The target is the phosphate regulon transcriptional regulatory protein PhoB from Roseobacteraceae.

Target sequence: MYRILHVEDDDDIREICRISFDFAGLTDVVQCHDAFSALEVCDDHEPDLLLLDQMMPGMNGMELLAELRKKPAYQDVPAVFFSALSQESERDEMMRSGAIDIISKPFDPMTLGEKIWKFFET

Starting nanobody, numbered sequentially along the chain: QVQLQESGGGLVQAGGSLRLSCAASGNISAFRLVGWYRQAPGKEREFVAAITRSGSTDYADSVKGRFTISRDNAKNTVYLQMNSLKPEDTAVYYCASLSRPYWGQGTQVTVSS

In silico complex, binder last:
């Protein structure tokens, strides 16, 4: 069973994602509503994948990833950002921060689960 | 078993409104998430809007503020209210669910300039 830490501040998007994950058989998901909540739980959770919204109040996705990467258990956990970015320089910055991919918002909830499964198929 | 059927399309002038219906042959509450999609000629099918059983919604950026997805459990139907229509909204519109990714014939929306 693959484990996911999902951080998303929009309640509607977070619920839509939960339903999409559950339908796809991705049932070991911890969802947090902001980066601070994620930092509070991260020591009790050993995820196989980080799904981080980039635009969050307080601490954004790249900042959260940098904080998580300070922990030995999180140094090698793959990270994927969700972002509404349209500029190449913004995409490049997120990839250089250590993400393996970026999912554009808005995303298709009917295919989200298949997209996530592909990150586990190496 | 349970089928989803689109209706309500038609020809409308730019700036006009239409309401599409996605009717279920069974109980639409069985679908945790229902979505609207569209496909214009020569283009790939794209996501338009989704609604969960609890009423949470999301929209494509191109329709946000103009389209509203809603559900009426008594009528066993999910609606897409389309306001301020543009020629770029011309497409065949489809409804679908996670458990039934059935792409029927859809309903044609044509927006004239």
């Amino acid at each position: 069973m693959y484990r996911i830490l999902h951080v998303e501040d929009d309640d509607d998007i977070r619920e839509i994602c939960r339903i999409s994950f559950d339908f796809a058989g991705l049932t070991d998901v911890v969802q947090c509503h902001d980066a601070f909540s994620a930092l509070e739980v991260c020591d009790d959770h050993e995820p196989d994948l980080l799904l981080l919204d980039q635009m969050m109040p307080g601490m954004n996705g790249m900042e959260l990833l940098a904080e998580l990467r300070k922990k030995p258990a999180y140094q090698d956990v793959p990270a994927v950002f969700f972002s509404a970015l349209s500029q190449e320089s913004e995409r490049d910055e997120m990839m250089r921060s250590g993400a393996i991919d970026i999912i554009s918002k808005p995303f298709d909830p009917m295919t989200l689960g298949e997209k996530i499964w592909k990150f586990f198929e190496t | 078993q349970v089928q989803l059927q689109e209706s309500g399309g038609g020809l409308v002038q730019a700036g006009g409104s239409l309401r599409l219906s996605c009717a279920a042959s069974g109980n639409i509450s069985a679908f945790r998430l229902v979505g609207w999609y569209r496909q214009a000629p020569g283009k790939e099918r794209e996501f338009v809007a989704a609604i969960t059983r609890s009423g949470s919604t999301d929209y494509a950026d191109s329709v946000k503020g103009r389209f509203t997805i809603s559900r009426d459990n008594a009528k066993n139907t999910v609606y897409l209210q389309m306001n301020s229509l543009k020629p770029e909204d011309t497409a065949v519109y489809y409804c679908a669910s996670l458990s039934r990714p059935y792409w029927g014939q859809g309903t044609q929306v044509t927006v004239s300039s």

All structures and binding effects described here come from computational prediction rather than measurement.

## Step 1: L33F

With L33F in CDR1, the nanobody is expected to be a much weaker binder. The starting leucine sits against a hydrophobic patch formed by target I16, I19, P109 and M110. The phenylalanine variant has no reliably predicted binding mode, so poor fit of the rigid ring is only an inference.

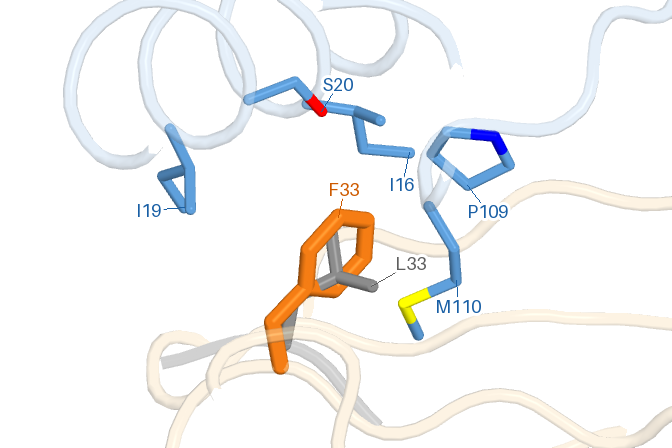
L33F laid onto the earlier design's pose, with the old side chain gray, the new one orange, and target I16, I19, S20, P109 and M110 blue. Dashes in these pictures mark polar contacts in a single prediction; the text goes by what most predictions agree on, which may be fewer bonds.

## Step 2: L33V

L33V is also expected to give a much weaker binder, again without a trustworthy pose. Valine is shorter than leucine and branches next to the backbone, so it may fill the same patch poorly. Hydrophobicity alone seems insufficient here.

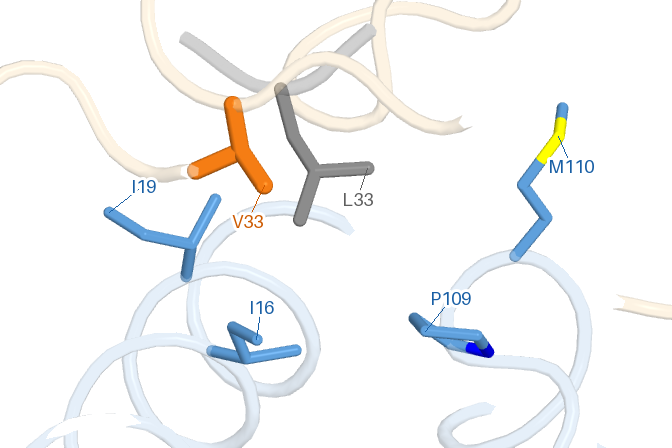
L33V beside target I16, I19, P109 and M110.

## Step 3: S56D

A much weaker binder is expected from S56D in CDR2. The serine hydrogen bonds to target D12 and E15. The variant cannot be placed with confidence, but charge repulsion between aspartate and those two acids is a likely cause.

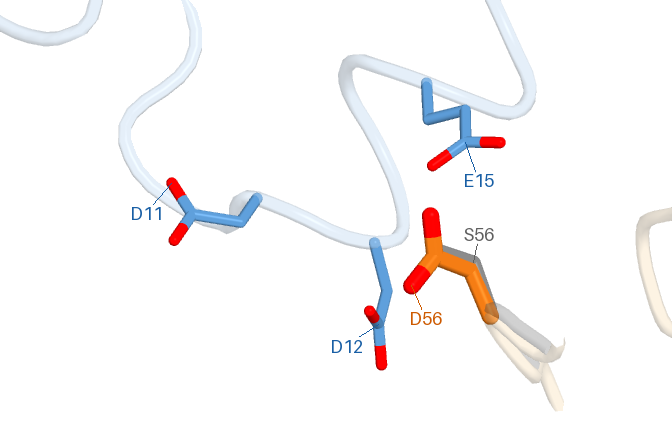
S56D laid onto the earlier design's pose, with target D11, D12 and E15.

## Step 4: F31L+Y59M

The F31L+Y59M variant is expected to be a stronger binder and becomes the running best. Binder position 31 in CDR1 has no consistent target contact either way, while position 59 in CDR2 only grazes target P106 as tyrosine or methionine. The contacts don't explain the gain, and neither mutation can be credited alone.

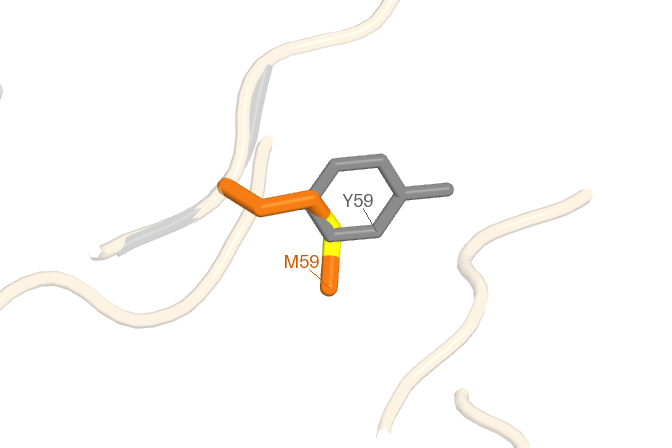
Y59M, with no target residue close enough to be drawn.

## Step 5: S56A

S56A yields what is expected to be a stronger binder, and it is carried forward. Alanine gives up the serine's hydrogen bonds but still rests against target D12 and E15, and the backbone of binder T57 gains a hydrogen bond to D12. A small, uncharged side chain may let the loop settle against these acids without the repulsion aspartate would bring.

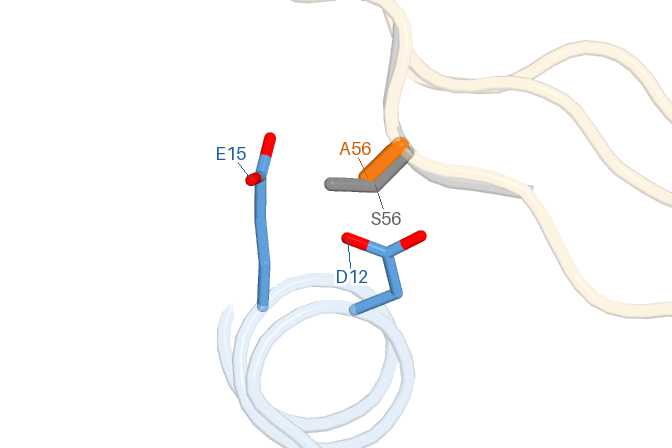
S56A next to target D12 and E15.

## Step 6: A50L

Adding A50L in CDR2 is expected to make a much weaker binder. Alanine just brushes target P109, whereas leucine contacts both P109 and I16. However, binder L33 loses target I16, A56 loses E15, and the T57 backbone bond to D12 disappears. The extra bulk probably pushes its neighbors out of place.

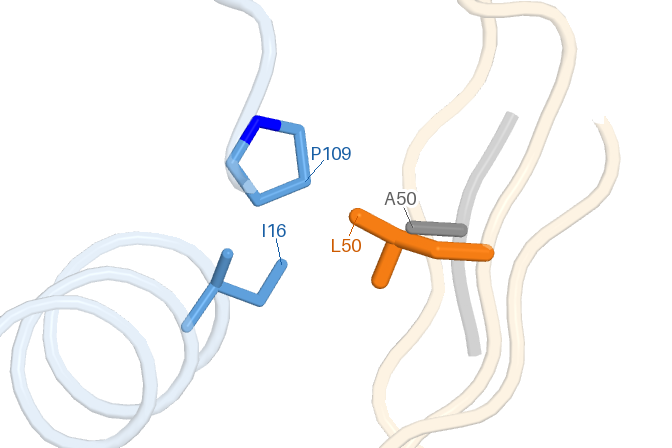
A50L with target I16 and P109.

## Step 7: L98I

With L98I in CDR3, the design is expected to be a stronger binder, making it the running best. Leucine contacts target I19, F23 and M110. Isoleucine keeps the last two, and binder S99 now reaches F23. The different branching may seat the loop better on this hydrophobic surface.

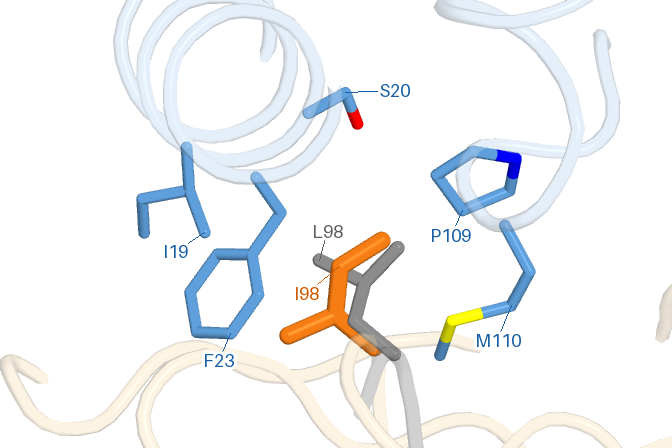
L98I among target I19, S20, F23, P109 and M110.

## Step 8: P101E

P101E, also in CDR3, is expected to produce a weaker binder and is dropped. Neither residue holds a persistent contact with the target, so the contacts offer no explanation. Losing proline's rigidity, or adding negative charge against an acidic target, could be responsible.

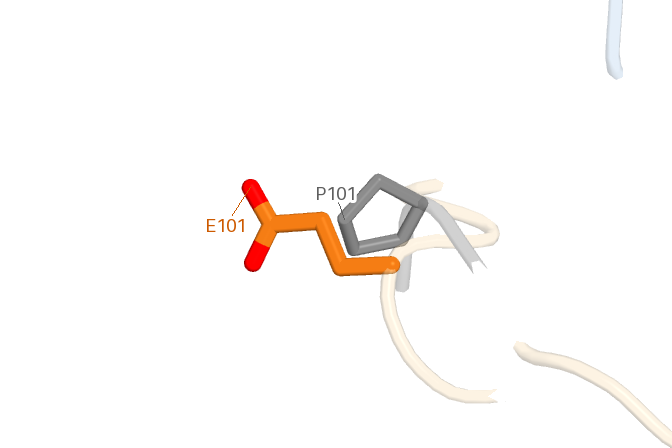
P101E, with no target residue near enough to show.

## Step 9: L33I+I98N

Together, L33I+I98N are expected to make a much weaker binder. Binder I33 keeps the leucine's contacts with target I16 and I19 and adds P109 and M110, while N98 stays against F23 and M110. Elsewhere, binder T52 loses target I16 and S99 loses F23. A polar amide on a hydrophobic surface is plausibly costly, as is altered branching at 33, but this step cannot separate them.

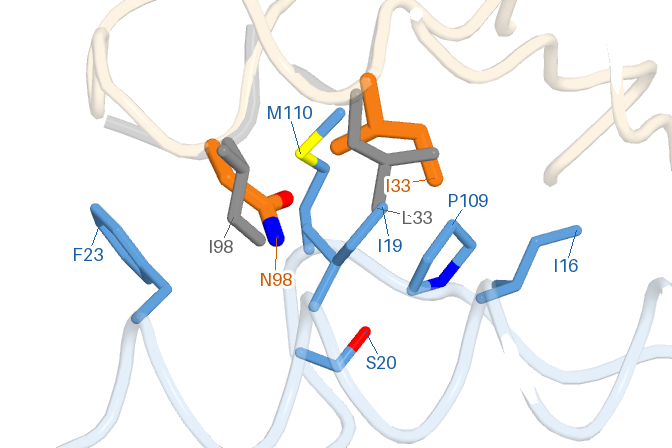
L33I+I98N with target I16, I19, S20, F23, P109 and M110.

## Step 10: S97L

The CDR3 mutation S97L is expected to leave a much weaker binder. Like serine, leucine makes only glancing contact with target M110. Binder I98 gains target P109, and binder P101 and W103 gain M110, so the contacts don't account for the loss. The larger side chain may strain the base of the loop.

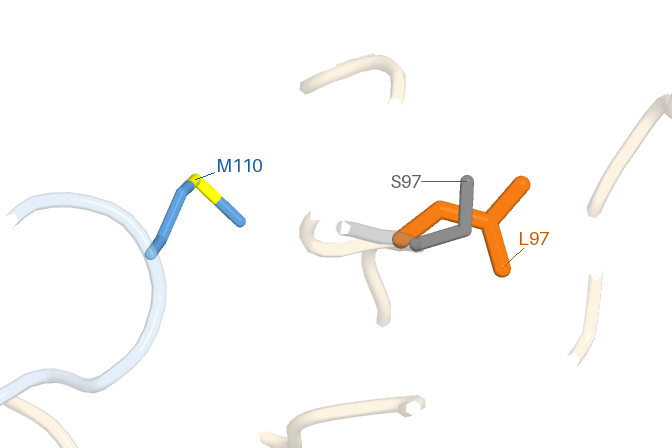
S97L near target M110.

## Step 11: T57K

T57K in CDR2 is expected to be about as strong a binder as the running best and is not adopted. Both residues hydrogen bond to target D12 through the backbone, which probably explains the tolerance. Lysine forms no salt bridge despite the nearby acid.

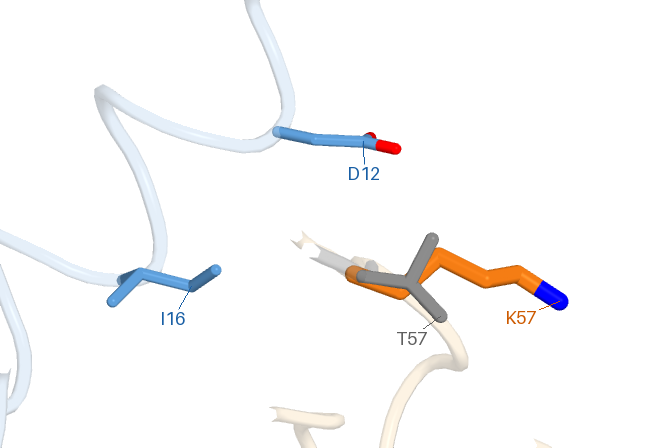
T57K with target D12 and I16.

## Step 12: L33F

Tried on the current running best, L33F is again expected to be a much weaker binder. This time there is a pose to inspect: the ring keeps target I16 and I19 and adds F23 and P109, and CDR3 gains contacts with P109 and M110. But binder R32 loses both its contact with target I19 and its salt bridge to D22, and binder T52 loses I16. The ring appears to fit at its neighbors' expense.

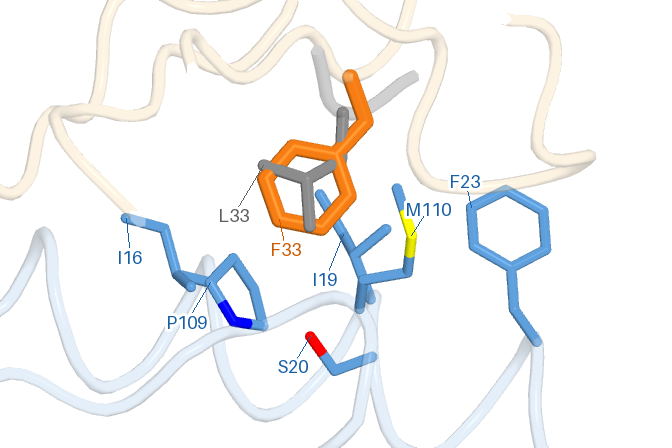
L33F amid target I16, I19, S20, F23, P109 and M110.

## Step 13: R32E+I98W

A weaker binder is expected from R32E+I98W. In CDR1, arginine lies against target I19 and F23 and forms a salt bridge with D22, while glutamate retains only I19. Binder W98 keeps target F23 and M110 and adds P109. Swapping an attractive charge pair for like charges is a reasonable suspect, although the tryptophan could also contribute.

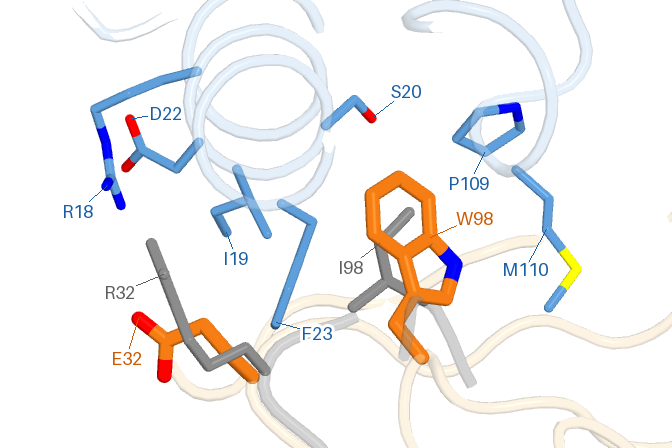
R32E+I98W with target R18, I19, S20, D22, F23, P109 and M110.

## Step 14: D58L

D58L in CDR2 is expected to be a stronger binder and takes over as the running best. Aspartate contacts only target I13, whereas leucine nestles against I16, P106, F107 and P109. Binder D61 picks up target P106 as binder F47 loses it, and binder I98 and P101 gain target P109 and M110, respectively. Replacing a charge with a hydrocarbon side chain likely suits this nonpolar site.

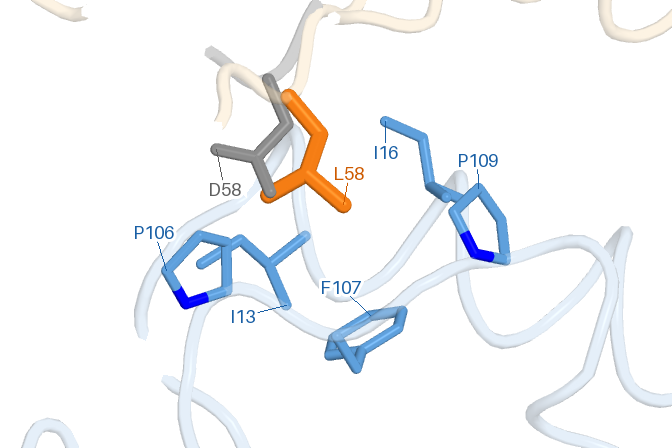
D58L with target I13, I16, P106, F107 and P109.

## Step 15: L33W

With L33W, expect a much weaker binder. Leucine here contacts target I16, I19 and F23, while tryptophan keeps only I19 and shifts toward P109 and M110. Binder R32 and S99 both lose target F23, and binder I98 loses P109. As with the other replacements at 33, the site seems to prefer leucine's shape.

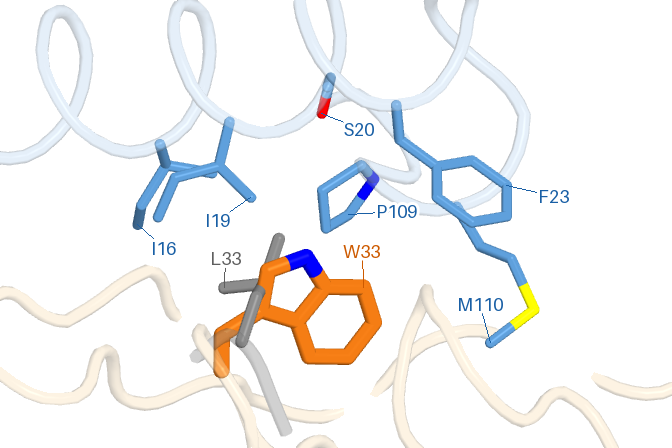
L33W beside target I16, I19, S20, F23, P109 and M110.

## Step 16: T52S

T52S in CDR2 is expected to be a much weaker binder. Threonine hydrogen bonds to target E15 and also leans against I16 and I19. The serine variant has no dependable pose, but since it keeps the hydroxyl, the missing methyl group probably matters for packing or for orienting that bond.

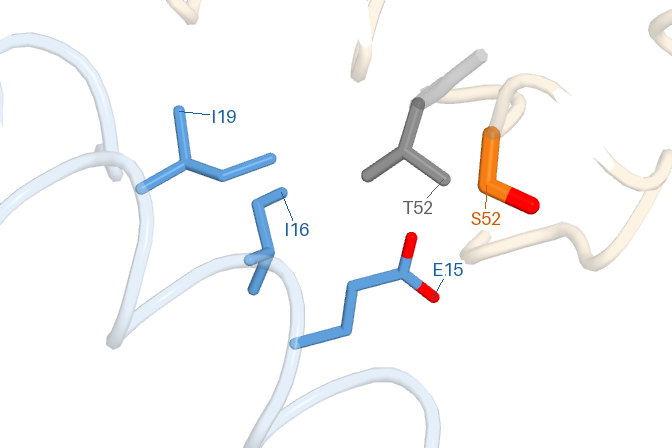
T52S with target E15, I16 and I19.

## What the target wants

The best design overall carries F31L+S56A+D58L+Y59M+L98I and is expected to be a much stronger binder than the starting nanobody, with a confidently predicted interface.

Its sequence: QVQLQESGGGLVQAGGSLRLSCAASGNISALRLVGWYRQAPGKEREFVAAITRSGATLMADSVKGRFTISRDNAKNTVYLQMNSLKPEDTAVYYCASISRPYWGQGTQVTVSS

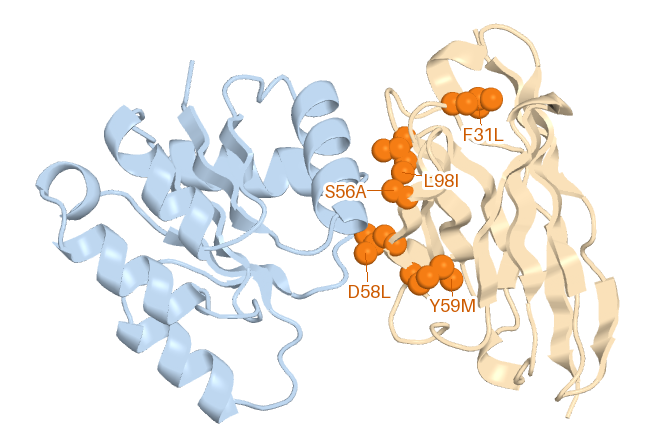
The whole final complex, with the target pale blue, the binder pale orange, and side chains that differ from the start as orange spheres.

The predictions favor closely fitting aliphatic side chains over the hydrophobic surface formed by target I16, I19, F23 and the P106 to M110 loop. That means leucine at binder positions 33 and 58 and isoleucine at 98. Framework residues Y37 and F47, never varied, also cover that loop, with Y37 hydrogen bonding to target D108.

Along the acidic edge, the favored design pairs binder R32 with target D22 and uses binder T52 and S54 to hydrogen bond to E15. Position 52 prefers threonine to serine, and 56 does best as a small, neutral alanine. Position 57 reaches target D12 through its backbone and accepts either threonine or lysine.

The predictions argue against replacing binder L33 or P101, putting leucine's bulk at 50 or 97, or placing an acid at 56 or 58. An acid at 32 and a polar residue at 98 also look unfavorable, though each appears only in a paired mutation. Extra contacts are not enough in themselves, especially when they cost the neighboring residues theirs.